# Editing a nanobody against phenol hydroxylase

The target is phenol hydroxylase from Gammaproteobacteria, possibly a single domain of it: MMVNSNVESDEPIKQAHFVHVTGILKNKFVEFDYSIGTPTLYVELVLPFKQFRQFCIKHDVEELTTEQQHEVELDKLKWRHGQLD

The starting nanobody, numbered sequentially along its chain, is: QVQLQESGGGSVQPGGSLTLSCAASGYPFMLLKFGWFRQAPGKENEGVAAIDALDGTTTYADSVKGRFTISRDNAKDTVYLRMNSLKPEDTAIYYCASRLAYRPRGGTYDYWGQGTQVTVSS

All structures and binding effects here are computed predictions, not measurements.

## Y27P

The starting design is our template, and its Y27, in CDR1, rests against target V21. Does Y27P make predicted binding better or worse?

Worse. The variant finds no reliable pose, perhaps because proline removes the aromatic ring and restricts the loop's backbone.

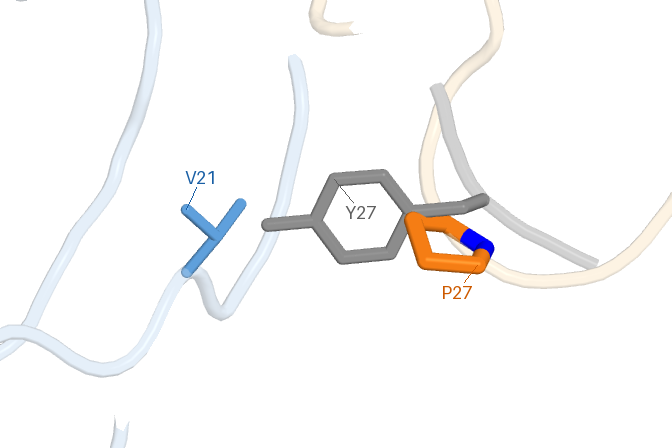
Y27P beside target V21, with the old side chain gray, the new one orange and target residues blue. Dashes in these pictures mark polar contacts in a single prediction; the discussion ignores those that don't recur across predictions.

## A101P + P104S + G107N

In CDR3, A101 grazes target R53, P104 leans on target D60, and G107 has no lasting contact. Where is this variant predicted to land relative to the template?

On par, so the template stays. P101 packs against R53, while S104 and N107 make no stable contact. The binder's Y102 trades target F52 and R53 for I57, and the gains and losses may simply cancel.

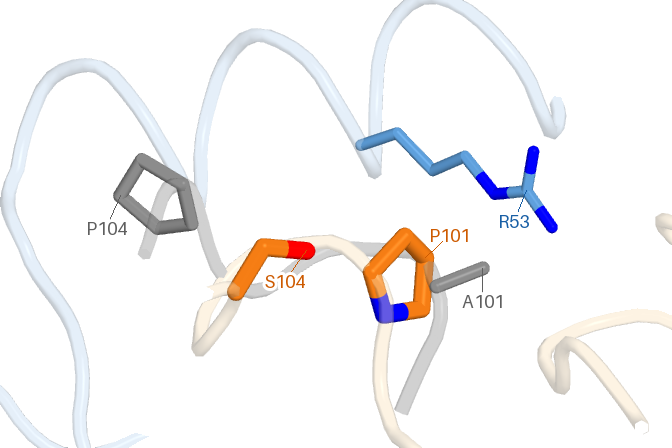
P104S and A101P near target R53, with the old binder laid onto the new pose.

## K33D + L100A

K33 in CDR1 brushes target R53, and L100 in CDR3 lies against target E63. Is this pair worth synthesizing for tighter binding?

Probably not, as predicted binding looks unchanged. D33 forms no salt bridge with R53. A100 lets go of E63, but the binder's Y27 picks it up, possibly compensating.

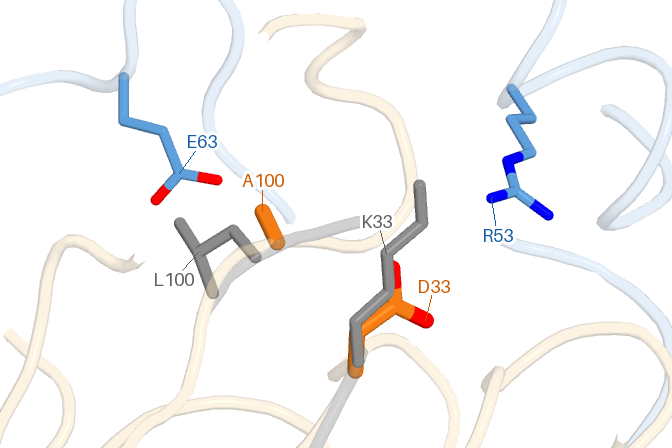
L100A and K33D with target R53 and E63.

## P28L + L100F + Y111R

P28 in CDR1 sits on target I24, L100 meets target E63, and Y111 in CDR3 just reaches E63. Does modelled binding rise or fall?

It falls. With no dependable pose to inspect, we cannot tell which edit is responsible.

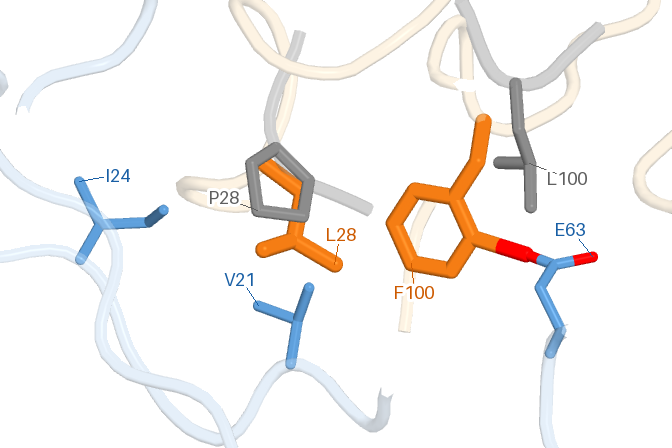
L100F and P28L with target V21, I24 and E63.

## Y27T + L31Y + Y102W

Y27 touches target V21, and L31 in CDR1 nestles among target V21, V30, F49 and F52. Y102 lies along the target's helix at F52, R53 and C56 and hydrogen-bonds to E63. Where do the predictions place this variant?

Below the template, with no convincing pose. Tyrosine may crowd the hydrophobic site around L31, though replacing Y27 has already hurt without other edits.

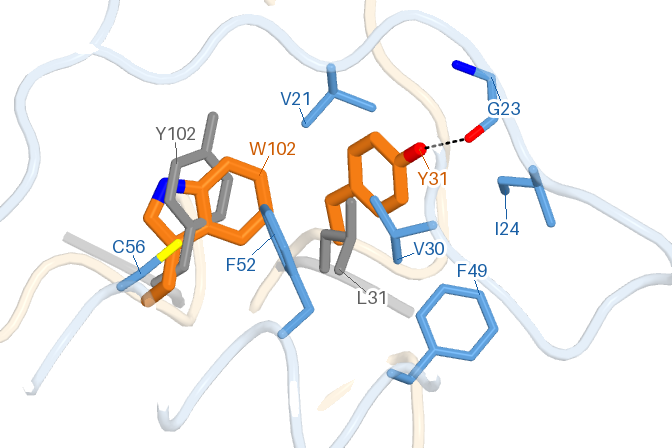
Y102W and L31Y among target V21, G23, I24, V30, F49, F52 and C56.

## Y27A + L54S + D55G

Besides Y27 on target V21, this round changes two CDR2 residues: L54, which covers target F49 and R53, and D55, which has no consistent partner. Is it worth making?

No, it is predicted to bind worse, and its pose is uncertain. Shrinking both Y27 and L54 plausibly gives up useful nonpolar surface.

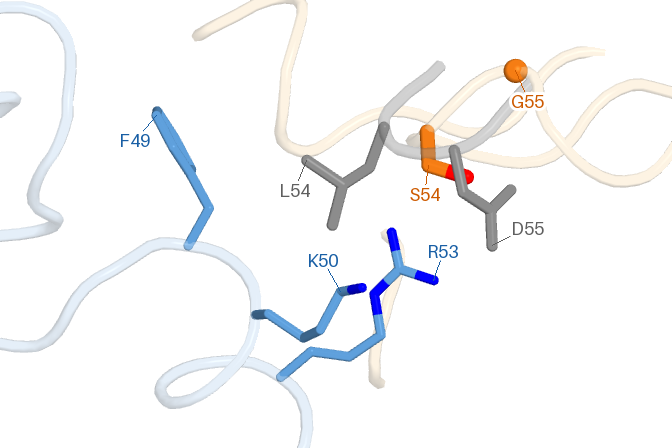
L54S and D55G near target F49, K50 and R53, with the variant laid onto the earlier design's pose.

## Y27L + L54D + P104M

Y27 contacts target V21, L54 target F49 and R53, and P104 target D60. Is binding expected to strengthen or weaken?

It is expected to weaken, and no clear pose emerges. Aspartate might suit R53 but is a poor neighbor for F49's ring. The other edits could also be responsible.

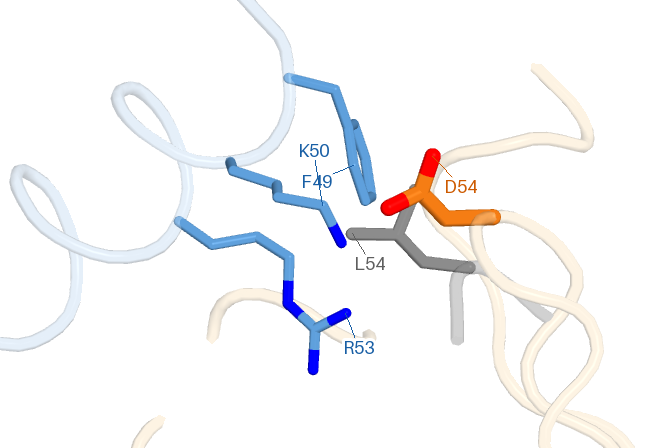
L54D beside target F49, K50 and R53.

## K33R + Y102E

K33 skims target R53, while Y102 spans target F52, R53, C56 and E63. Where does this pair land in predicted binding?

Below the template, without a trustworthy pose. Glutamate removes a ring and would put negative charge near E63, a likely problem, although K33R may contribute.

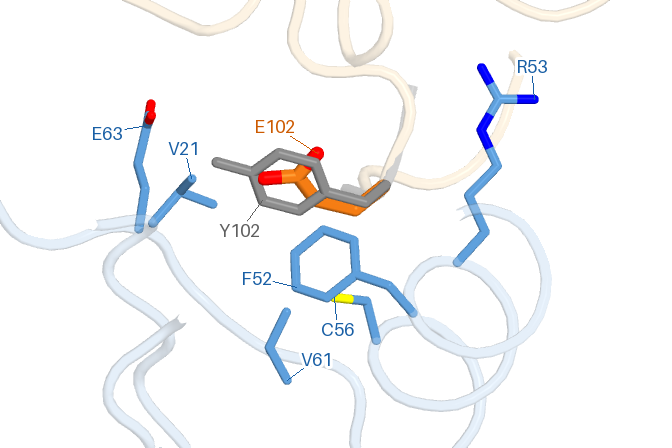
Y102E among target V21, F52, R53, C56, V61 and E63.

## Y102D

Here only Y102 changes, the residue that packs against target F52, R53 and C56 and hydrogen-bonds to E63. Would Y102D be worth synthesizing?

No, predicted binding is weaker and the pose is unresolved. A short, charged side chain probably cannot replace a ring on this partly hydrophobic surface.

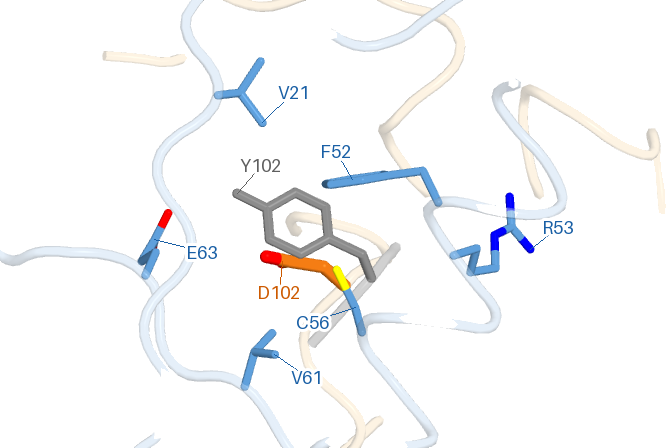
Y102D near target V21, F52, R53, C56, V61 and E63, with the variant laid onto the earlier design's pose.

## P28F + T108D

P28 touches only target I24, and T108 in CDR3 makes no regular contact. Does predicted binding get worse or better?

Far better, and this becomes the template. F28 stretches along the target's strand over V21, T22, G23 and I24. The binder's L31 gains target I24 and P104 gains V61, while Y27 loosens from V21. Since D108 stays off the target, the broad ring at 28 is the likelier cause, though neither edit is tested alone.

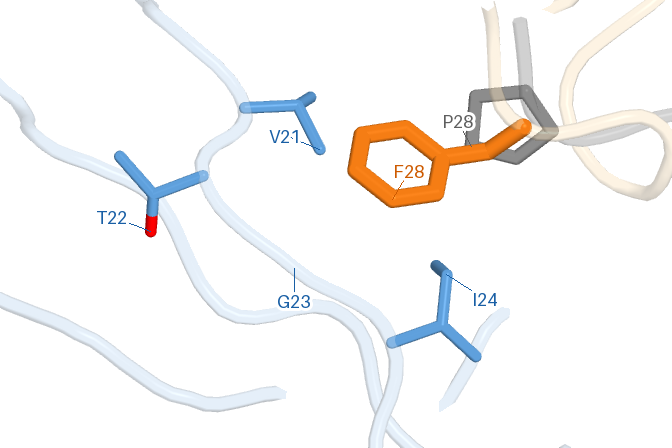
P28F along target V21, T22, G23 and I24.

## L100R + Y102W + R103L

All three CDR3 residues contact target E63, R103 through a salt bridge. Y102 also lies on target F52, R53 and C56. Where does this variant fall in the predictions?

Above the template, which it replaces. R100 takes over the salt bridge, and L103 packs against target E62 and E63. W102 leaves R53 but reaches target V19, V21 and V61, suggesting that the larger ring fills the hydrophobic surface better. The credit belongs to the set, but Y102W's earlier loss evidently depended on its context.

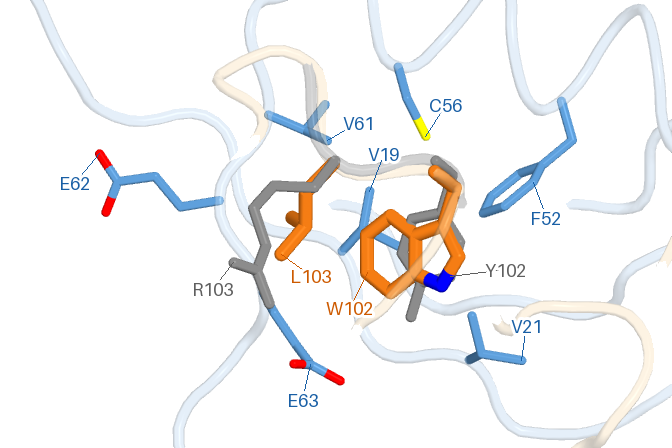
Y102W and R103L with target V19, V21, F52, C56, V61, E62 and E63.

## K33N

In this template, K33 has no persistent contact with the target. Is K33N worth making for tighter binding?

Yes, it is predicted to bind better, and it is carried forward. N33 only brushes target R53, but the binder's M30 gains target I24, N27 and K28. Removing a positive charge near R53 may help, yet K33D brought no gain alongside L100A, so a subtler effect on CDR1's shape is also possible.

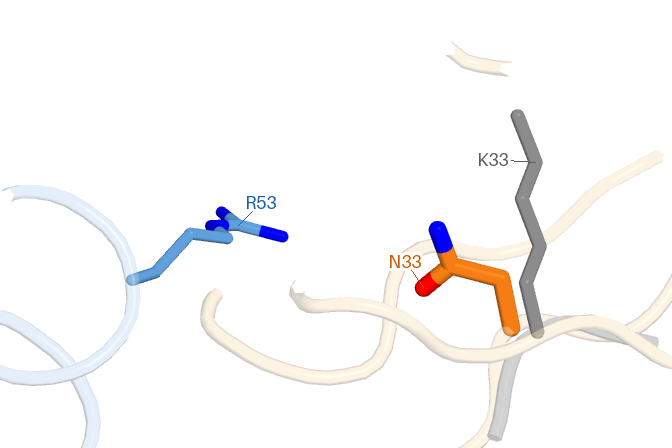
K33N near target R53.

## F28L + L54K

F28 covers the target's strand from V21 to I24, and L54 lies on target F49, K50 and R53. Does modelled binding improve or decline?

It declines sharply. L28 keeps only G23 and I24, K54 keeps only F49, and the binder's M30 loses target K28 and F49. Leucine probably covers too little of the strand, while lysine may be repelled by K50 and R53.

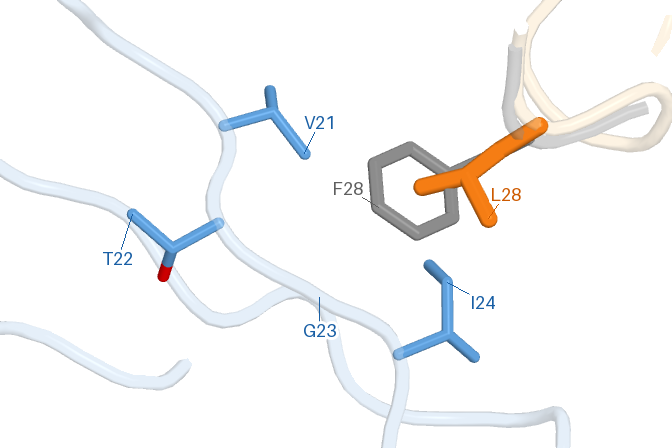
F28L along target V21, T22, G23 and I24.

## P104H

P104 now sits where the target's helix runs into a loop, touching C56, I57, D60 and V61. Where is P104H expected to land?

On par, and the template is kept. H104 retains only I57, while the binder's L103 gains target V61. Proline's contacts here appear dispensable.

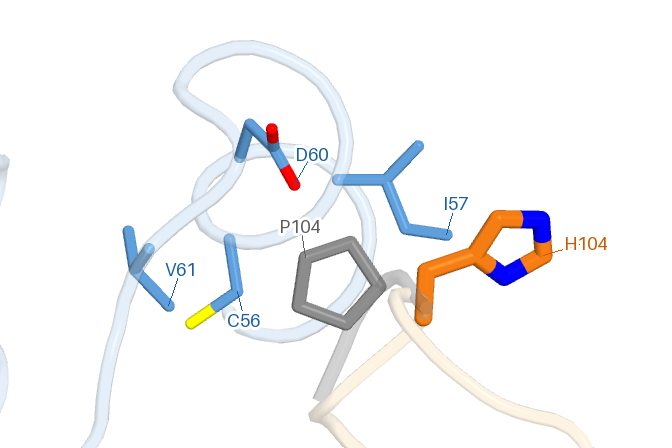
P104H with target C56, I57, D60 and V61.

## L31E

L31 is tucked among target V21, I24, V30 and F49. Is L31E a candidate for synthesis?

No, its predicted binding is far worse. E31 touches target F49 and F52 but loses the valines and isoleucine, and the binder's M30 and A53 shed contacts too. Placing a charge in this hydrophobic patch is probably costly.

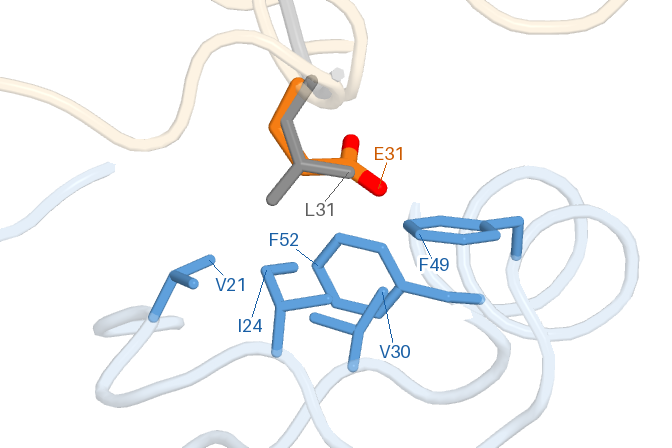
L31E among target V21, I24, V30, F49 and F52.

## D52N + L54P + L103I

D52 in CDR2 forms a salt bridge with target R53. L54 rests on target F49, K50 and R53, and L103 on target E62 and E63. Is predicted binding better or worse?

Worse. N52 loses the salt bridge, P54 holds only F49, and I103 only E63. The binder's R105 gains packing against target D60, apparently too little to offset the weaker hold on the helix.

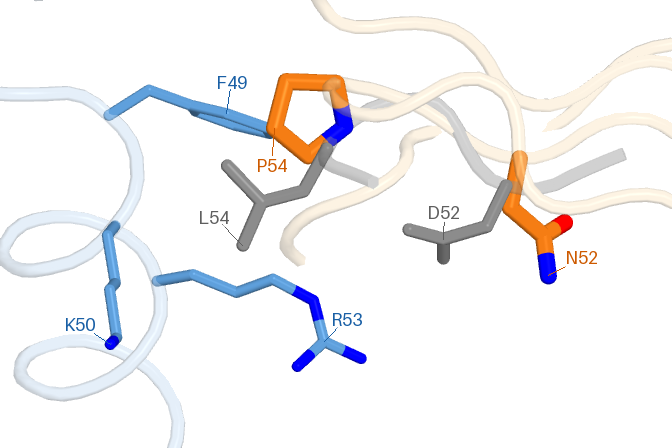
L54P and D52N with target F49, K50 and R53.

## Y27S + F28L + P104R

Y27 lightly touches target V21 and E63, F28 spans target V21 to I24, and P104 meets target C56, I57, D60 and V61. Where do the predictions put this variant?

Far below the template. R104 makes a salt bridge with D60 and a hydrogen bond to I57's backbone, but S27 loses contact and L28 keeps just V21 and I24. Both variants carrying F28L drop steeply, which points to the lost ring without isolating it.

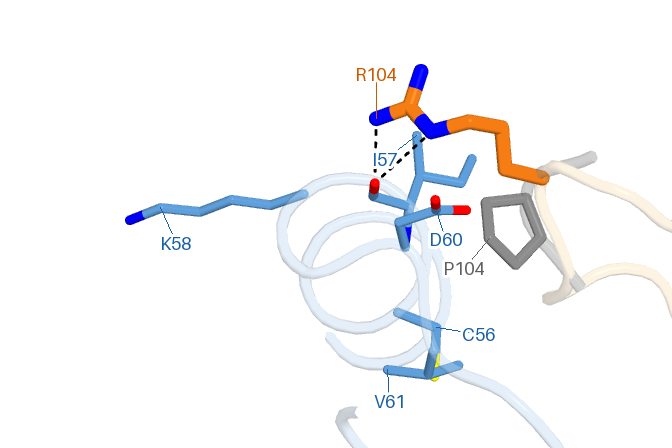
P104R with target C56, I57, K58, D60 and V61.

## What this target wants from a binder

The best design carries P28F + K33N + L100R + Y102W + R103L + T108D. It has a confidently modelled interface and far better predicted binding than the start.

Its sequence is: QVQLQESGGGSVQPGGSLTLSCAASGYFFMLLNFGWFRQAPGKENEGVAAIDALDGTTTYADSVKGRFTISRDNAKDTVYLRMNSLKPEDTAIYYCASRRAWLPRGGDYDYWGQGTQVTVSS

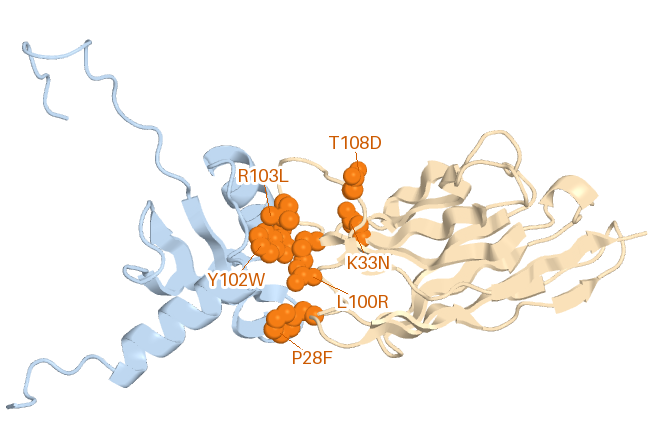
The final complex, with the target pale blue, the binder pale orange and side chains that differ from the start as orange spheres.

The predictions favor broad hydrophobic coverage of the target's strands and the neighboring helix. That means phenylalanine at binder position 28 along target V21 to I24, leucine at 31 among target V21, I24, V30 and F49, and a large aromatic at 102, tryptophan in the best design. The binder's M30, A53 and L54 add cover on target F49, and L103 rests on target E62 and E63.

Charged side chains fit where they have partners: binder D52 with target R53, R100 with target E63, and R105 with target D60. Neutral asparagine is favored over lysine at binder position 33, while 104 tolerates histidine as well as proline.

The predictions argue against acidic residues at binder positions 31 and 102, and against shrinking F28. Y27 and L54 are also best kept, since every variant replacing either fares worse, though only Y27P is tested alone.